# Substitutions at the interface of a nanobody designed against FabZ

The target is FabZ from Streptomycetaceae, a 3-hydroxyacyl-[acyl-carrier-protein] dehydratase of bacterial fatty acid synthesis. The site comprises a helix, the strands beside it, neighboring loops and helical turns, and the C-terminal tail. All structures and binding effects described here are computed predictions, not experimental measurements.

Target sequence: MNPEFRITSVIPHRHPALLVDRLGEVEPGKHLTAYKAVSVAEPAYRGLAQGAAQEYAYPASMMLESWAQAALLLACWERPNPDVRTGQVTLGAGVRDARVLGSVYPGSVLVHEVTLVRDLGDTVVTRGSSSVDGRRVLEVEQLTFALRPAAELESLAEAAVLASP

Starting nanobody (VHH): QVQLQESGGGLVQPGGSLRLSCAASGTRISRSAVGWYRQAPGKERELVASISFLGFKEYAESVEGRFTISRDNVKNTLYLQMNSLKPEDTAMYYCRDYNRGSWGQGTQVTVSS

A model of the two together, with the target as the first chain:
């Protein structure tokens, strides 16, 4: 295992759902920088018509999802959740005031900056931004995660939803 | 394997409404970024609306205020409510799962002038 690649030791996302490529600086409980290289080979671009530059803009929903994984990395840094069947399970939460400020195209590297706002144990609040070449393309005022023990969620429906590929 | 099946298209007068559905199998909509695209004859396919697994919604400027994307995680179905339809909304509408890169076959929406 590459000791520099800790992402899959902290969060459960795997290909093709894993959207963070490497970590920058990590200040546990405070701040995290992460990177996502945007490639034309990604499933998000499958089946697009030739010649339409706008169709190659990285979808805003995928950009937010990539940022949310960086946020989850910070939230779970000191309580890793690499397997949805054990430990803490991340439940869906809310996003508030997410704004897309620009388009991102293949060949770009998204730089995610995440700040931890509050850690209430079972609820973690984050905020931050994403940039390409120093220009902000995404701002997230608040993204909240709910964290619950896997044993508490032994309802088959809840576990099956979170474990889906 | 992911399968996406759209329904709910049809012929409608200007000012009318339609609700498109996209039934998914082989994937969980609750764990994916999903969206609606459209393609008019002679035009490029364009994003209409998308929703992240966390509920963040995005709309094309041309449809904002008129269209609403939503999903039902129990039925594993994505919806597009289209109100105040205009002739320029005439297109084939496609459902997409971004994480898998899957497309549906499309449903035709025609708004007669």
């Amino acid at each position: 295992m590459n000791p520099e690649f800790r992402i899959t030791s902290v969060i459960p996302h795997r290909h093709p759902a894993l959207l963070v490529d490497r970590l920058g600086e990590v200040e546990p409980g405070k701040h995290l920088t992460a990177y996502k290289a945007v490639s034309v080979a990604e499933p998000a671009y499958r089946g697009l018509a030739q010649g339409a530059a706008q169709e190659y803009a990285y979808p805003a929903s995928m950009m937010l999802e990539s940022w949310a994984q960086a946020a989850l990395l910070l939230a779970c840094w000191e309580r890793p959740n690499p397997d949805v069947r054990t430990g803490q399970v991340t439940l869906g939460a809310g996003v508030r005031d997410a704004r897309v400020l620009g388009s991102v195209y293949p060949g770009s590297v998204l730089v995610h900056e995440v700040t931890l706002v509050r850690d209430l144990g079972d609820t973690v609040v984050t905020r931050g931004s994403s940039s390409v070449d120093g220009r902000r393309v995404l701002e997230v005022e608040q993204l909240t995660f709910a964290l619950r023990p896997a044993a508490e969620l032994e309802s088959l429906a809840e576990a099956a939803v979170l474990a889906s590929p | 394997q992911v399968q996406l099946q759209e329904s709910g298209g049809g012929l409608v007068q200007p000012g009318g409404s339609l609700r498109l559905s996209c039934a998914a199998s082989g994937t969980r909509i609750s764990r994916s970024a999903v969206g609606w695209y459209r393609q008019a004859p002679g035009k490029e396919r364009e994003l209409v609306a998308s929703i992240s697994f966390l509920g963040f919604k995005e709309y094309a400027e041309s449809v904002e205020g008129r269209f609403t994307i939503s999903r039902d995680n129990v039925k594993n179905t994505l919806y597009l409510q289209m109100n105040s339809l205009k002739p320029e909304d005439t297109a084939m509408y496609y459902c997409r799962d971004y994480n898998r890169g899957s497309w549906g076959q499309g449903t035709q929406v025609t708004v007669s002038s």

Residues are numbered sequentially along each chain, not by an antibody scheme. In the starting model, the nanobody's CDR1 loop meets the target's tail, CDR2 lies against the helix bearing Ser61 and Glu65, and CDR3 reaches target Met62 and the Pro43–Arg46 segment. Each mutant is made from and compared with the current lead, initially this starting design.

## 1. L54W

Leu54 in CDR2 rests against target Leu143. With tryptophan in its place, predicted binding is essentially unchanged, and the substitution is not kept. The indole contacts target Leu64, Ala68, Thr90, Val95, Leu143 and Phe145 and hydrogen-bonds to Glu65, while binder Asn99 loses its bond to that glutamate. The wider contact brings no evident net gain.

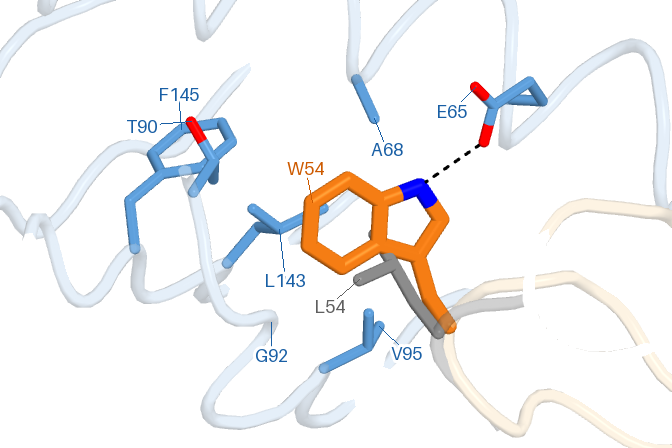
L54W near target Glu65, Val95, Leu143 and Phe145, with the old side chain in gray, the new one in orange and target residues in blue. In every panel, a dashed line is a polar contact in that particular model; the discussion ignores those that don't recur across predictions.

## 2. G101V

Valine replaces CDR3 Gly101, which only grazes target Pro43 and Arg46. The mutant scores below the current lead, so glycine stays. No reliable pose emerges. The loop may need glycine's flexibility or lack room for a branched side chain.

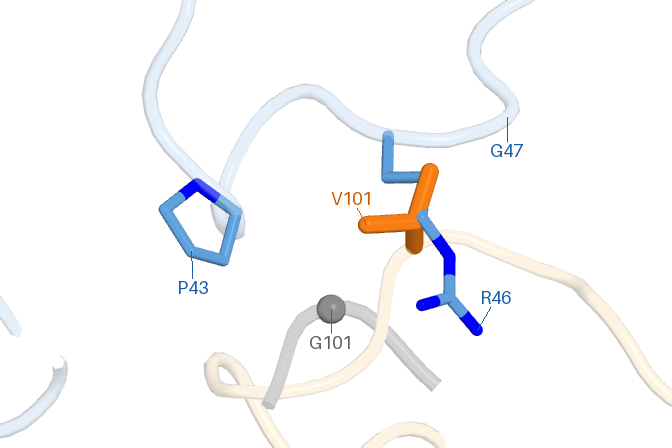
G101V laid onto the earlier design's pose, beside target Pro43, Arg46 and Gly47.

## 3. R31K

Arg31 in CDR1 lies against target Leu162 and hydrogen-bonds to its backbone. Lysine scores about level with it and is not adopted. The new side chain keeps the positive charge and contacts target Val161 and Leu162 without the hydrogen bond, suggesting that this bond contributes little.

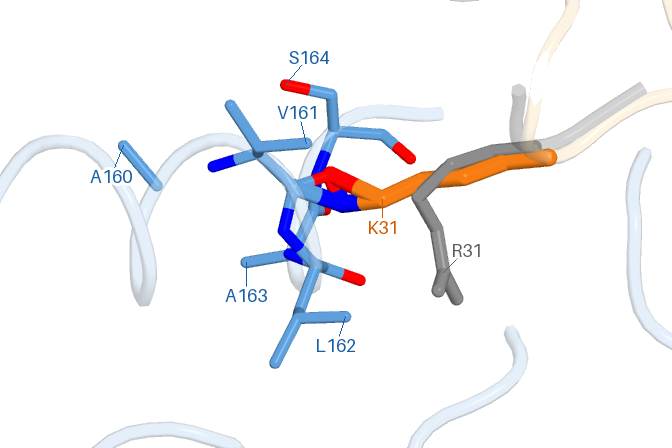
R31K beside the target's tail, from Ala160 to Ser164.

## 4. S30L

This substitution puts leucine at CDR1 Ser30, which has no persistent contact with the target. Predicted affinity decreases, and serine is retained. The mutant cannot be placed with confidence, so contacts do not explain the loss.

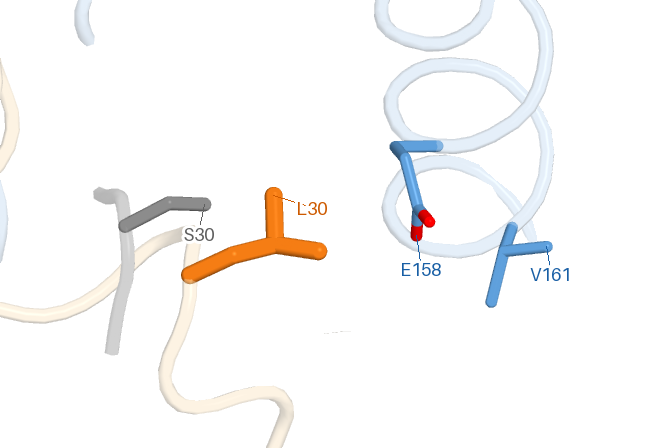
S30L with target Glu158 and Val161.

## 5. N99T

Asn99 in CDR3 touches target Met62 and hydrogen-bonds to Glu65. Threonine is favored by the calculation, and the mutant becomes the current lead. Thr99 instead rests on target Ala17, and binder Arg31 gains a hydrogen bond to the backbone of target Val161. A branched, less polar side chain may suit the nonpolar surface around Ala17 better than an amide does.

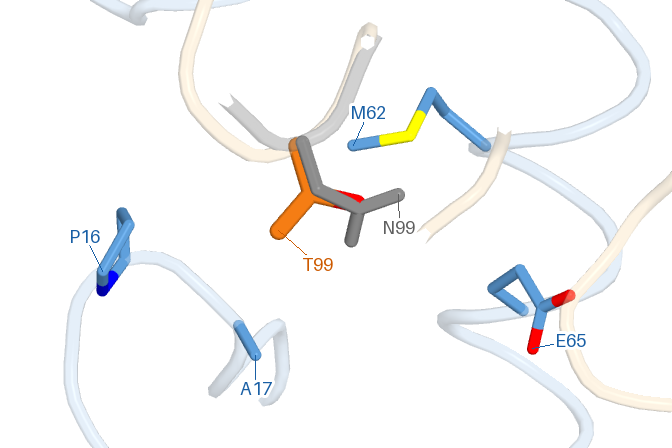
N99T among target Pro16, Ala17, Met62 and Glu65.

## 6. E58M

Glu58 in CDR2, in marginal contact with target Ala60 and Ser61, is exchanged for uncharged methionine. Predicted binding is reduced, and glutamate remains. The mutant's pose is uncertain, and the faint original contacts offer no clear cause.

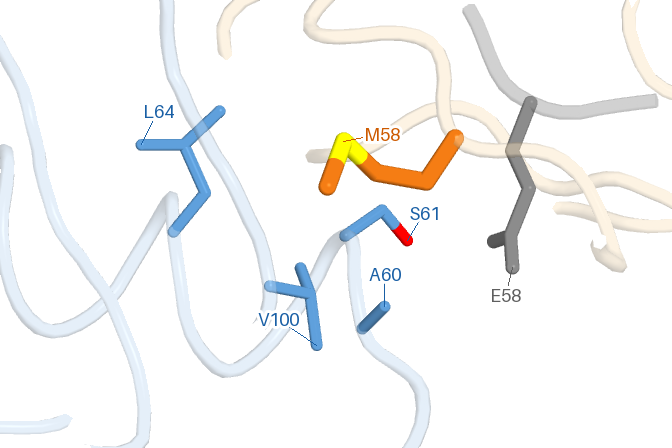
E58M near target Ala60, Ser61, Leu64 and Val100.

## 7. Y98L

Tyr98 in CDR3 sits against target Pro59 and Met62. With leucine there, predicted affinity increases, and Y98L joins N99T in the current lead. Leu98 keeps the same partners, while binder Glu58 now contacts target Ala60 and hydrogen-bonds to its backbone. The smaller aliphatic side chain probably satisfies this hydrophobic patch while letting the nanobody settle closer.

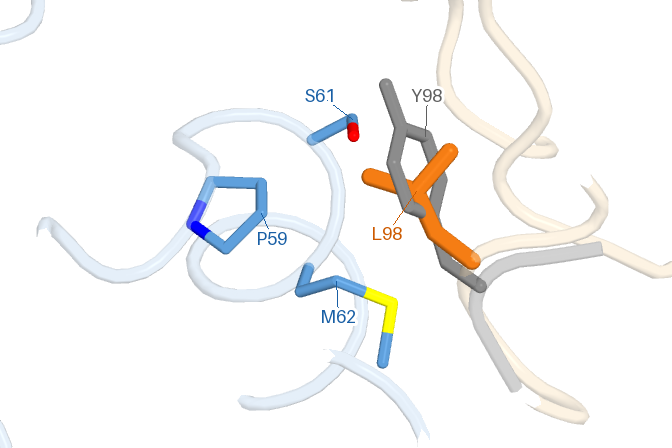
Y98L beside target Pro59, Ser61 and Met62.

## 8. E58M

The methionine substitution recurs in the new background, where binder Glu58 touches target Ala60 and bonds to its backbone. The mutant is inferior by the score and is dropped. Met58 contacts target Ala60 and Leu64, but the hydrogen bond is gone and the pose shifts. New contacts form with target His13, Gln54 and Gly92, while binder Ala33 leaves target Ser61 and Met62. Glutamate is preferred in both backgrounds, perhaps because its polar group helps orient the nanobody.

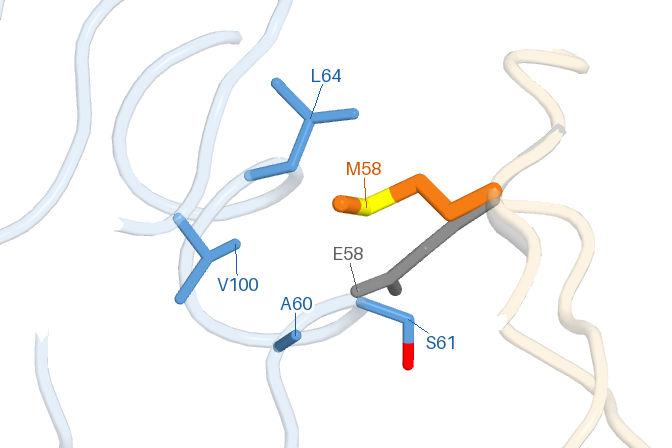
E58M with the old binder laid onto the new pose, near target Ala60, Ser61, Leu64 and Val100.

## 9. F53S

Serine replaces CDR2 Phe53, which leans on target Glu65 and hydrogen-bonds to it through the binder backbone. Predicted binding is greatly improved, and F53S is carried forward with N99T and Y98L. Ser53 keeps the backbone bond and adds a side-chain bond to the same glutamate. Binder Ala33 also reaches target Glu65, and binder Phe56 reaches target Ala60. A small hydroxyl donor is likely a much better neighbor for a carboxylate than a bulky nonpolar ring.

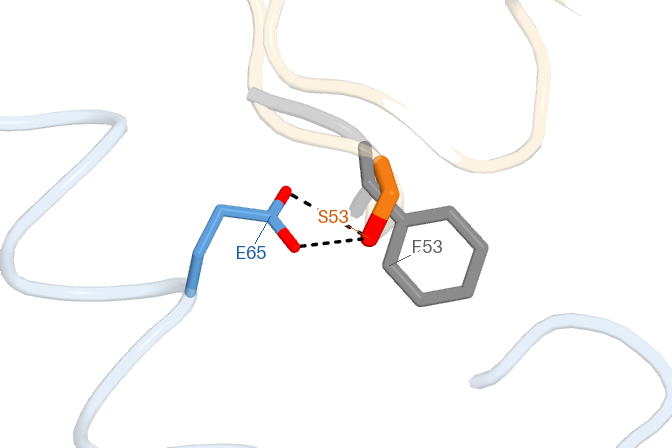
F53S next to target Glu65.

## 10. L98I

Binder Leu98, in contact with target Pro59 and Met62, becomes its isomer isoleucine. The calculation has no clear preference, so leucine stays. Ile98 trades target Pro59 for Ala44. Binder Arg31 and Thr99 gain contacts with target Ser164 and Met62, respectively, while binder Phe56 loses target Ala60. Aliphatic residues of this size appear interchangeable here.

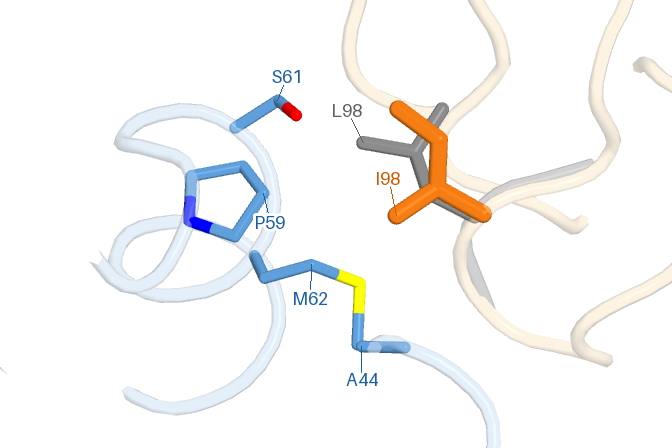
L98I among target Ala44, Pro59, Ser61 and Met62.

## 11. R28Y

Arg28 in CDR1, hydrogen-bonded to target Ser164 in the starting model, only brushes target Val161 in the current lead. Tyrosine leaves predicted affinity about the same and is not kept. Tyr28 makes no lasting target contact, although binder Thr99 gains one with target Met62. The position seems peripheral.

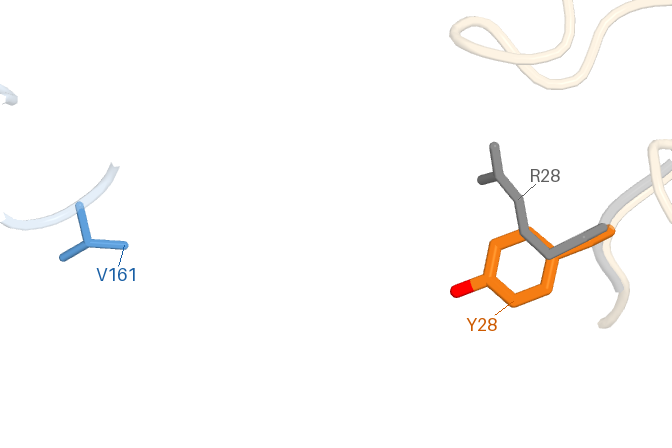
R28Y with target Val161.

## 12. S53T

Binder Ser53 bonds to target Glu65 through both backbone and side chain. The threonine mutant scores on a par with the current lead, which stands. Thr53 preserves this bonding and adds packing against the glutamate, while binder Ala33 loses contact with target Ser61 and Glu65. The shared hydroxyl probably accounts for the tolerance.

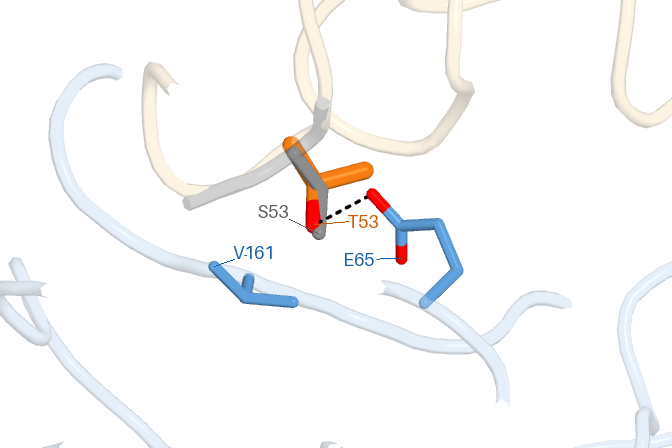
S53T with target Glu65 and Val161.

## 13. S102H

Histidine replaces CDR3 Ser102, which does not consistently engage the target. Predicted binding is effectively unchanged, and serine is retained. His102 likewise finds no stable partner, which may explain the indifference. Elsewhere, binder Thr99 picks up target Met62.

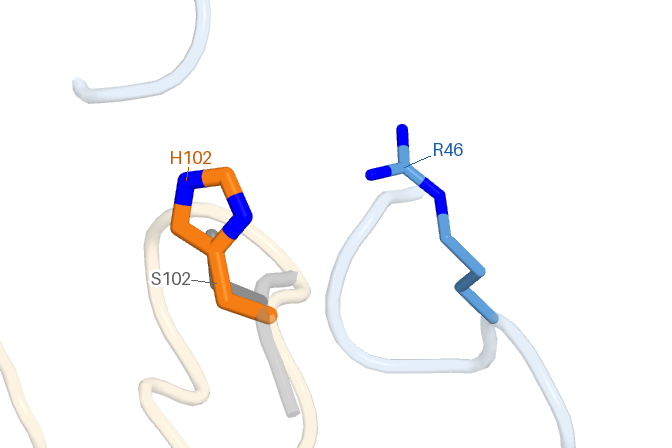
S102H with target Arg46.

## 14. T99I

Binder Thr99 rests on target Ala17, and isoleucine keeps its branching while removing the hydroxyl. The mutant is neither superior nor inferior by the score, so threonine stays. Ile99 contacts target Ala17 and Met62, while binder Ala33 loses target Ser61. This fits a position that relies on packing more than on hydrogen bonding.

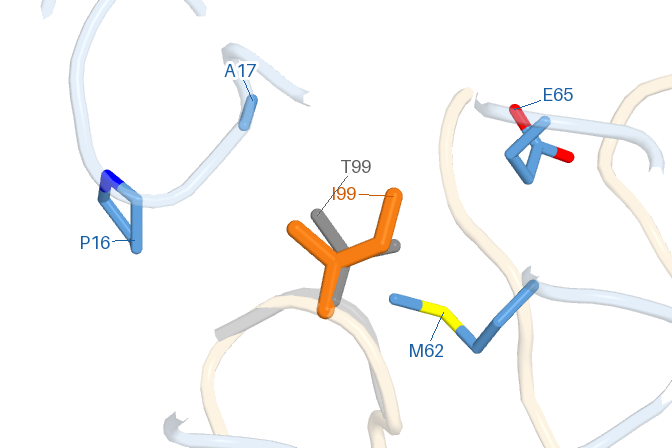
T99I among target Pro16, Ala17, Met62 and Glu65.

## 15. S53A

Alanine removes the hydroxyl of binder Ser53, which, along with the backbone, bonds to target Glu65. Predicted affinity decreases, and the mutant is set aside. Ala53 makes only glancing contact with the glutamate, and binder Ala33 no longer reaches it. The lost hydrogen bonding is the likely cause.

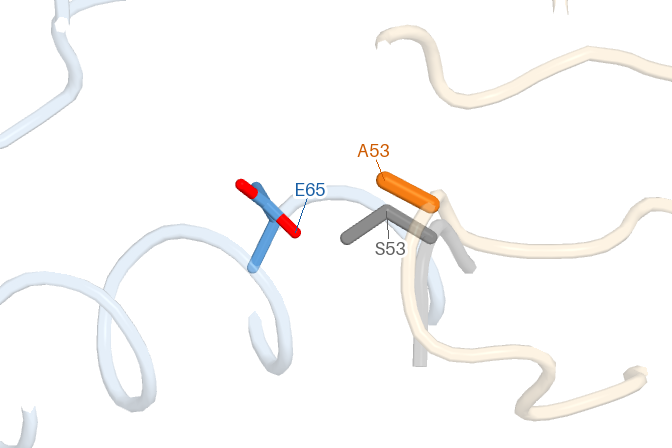
S53A next to target Glu65.

## 16. S53G

Glycine removes the whole side chain that binder Ser53 presents to target Glu65. This mutant is disfavored by the calculation, so serine remains. Gly53 keeps the backbone bond, and binder Ser52 gains contact with the glutamate as binder Ala33 loses it. Small size and a backbone bond apparently cannot replace the hydroxyl.

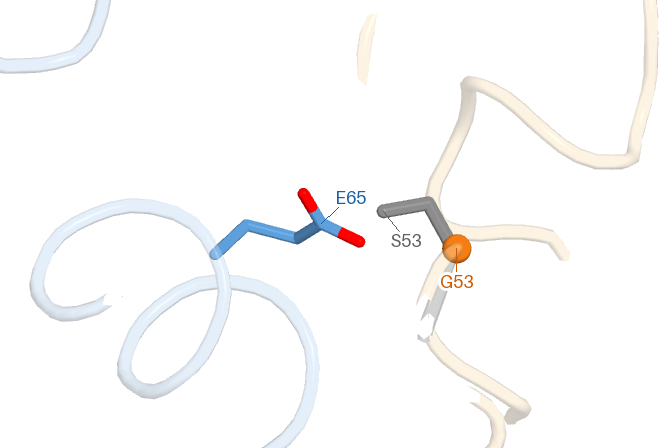
S53G next to target Glu65.

## 17. I51N

Ile51 in CDR2, which scarcely meets target Ser61, becomes asparagine. Predicted affinity holds about steady, and the substitution is not adopted. The backbones of binder Asn51 and Ser52 now hydrogen-bond to target Ser61. These bonds may merely replace bonds to water, or be offset by the loss of a hydrophobic side chain.

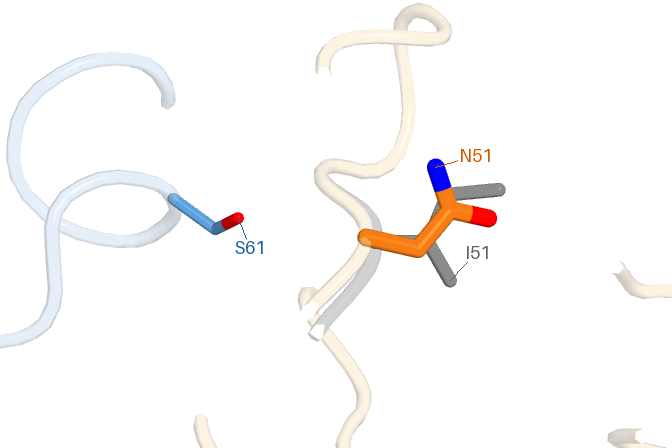
I51N near target Ser61.

## 18. L98W

Tryptophan replaces binder Leu98 against target Pro59 and Met62. The mutant scores far below the current lead and is rejected. Trp98 keeps those partners, touches target Ala44 and forms a backbone-to-backbone hydrogen bond with it. However, binder Ala33 loses target Glu65, binder Phe56 loses target Ala60, and binder Glu58 loses its bond to that alanine's backbone. As with tyrosine, a large ring here may hold CDR1 and CDR2 away from the helix.

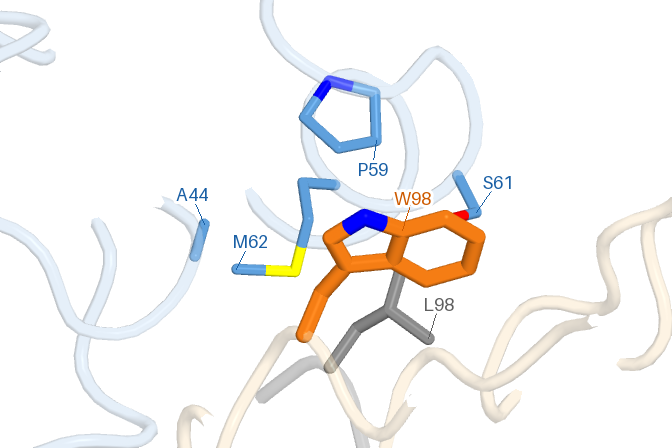
L98W among target Ala44, Pro59, Ser61 and Met62.

## Final design and target preferences

The best design is N99T+Y98L+F53S. It scores far above the starting nanobody, and its interface is predicted with confidence.

Final sequence: QVQLQESGGGLVQPGGSLRLSCAASGTRISRSAVGWYRQAPGKERELVASISSLGFKEYAESVEGRFTISRDNVKNTLYLQMNSLKPEDTAMYYCRDLTRGSWGQGTQVTVSS

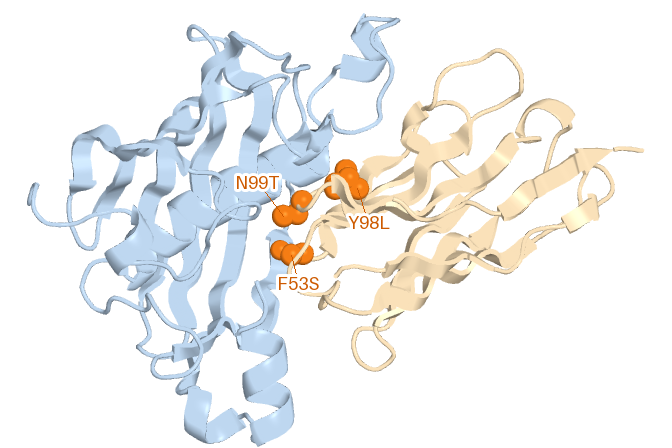
The whole final complex, with the target in pale blue, the nanobody in pale orange and the side chains from N99T+Y98L+F53S as orange spheres.

The predictions favor a binder that fits closely against the target's Ala60–Glu65 helix. Binder position 53 does best with a small hydroxyl residue, serine or threonine, bonded to target Glu65. Position 98 suits leucine or isoleucine against target Met62, and position 99 suits threonine or isoleucine against target Ala17. At position 58, glutamate is favored beside target Ala60.

The rest of the modelled interface is carried over from the start. Binder Leu54 and Phe56 cover a hydrophobic surface formed by target Leu64, Val95, Ala98, Val100 and Leu143, while binder Ala33, Ser50 and Ser52 surround target Ser61. Binder Arg96 and Trp103 hydrogen-bond to the backbone of the target's Pro43–Arg46 segment. Of these positions only 54 is varied, so their importance is inferred from contacts.

The calculation disfavors large aromatics at binder position 98, phenylalanine, alanine or glycine at 53, asparagine at 99, methionine at 58, valine at 101 and leucine at 30. Added contacts alone do not reliably raise predicted affinity. The predictions instead favor compact side chains that match the polarity of their partners and leave neighboring contacts intact.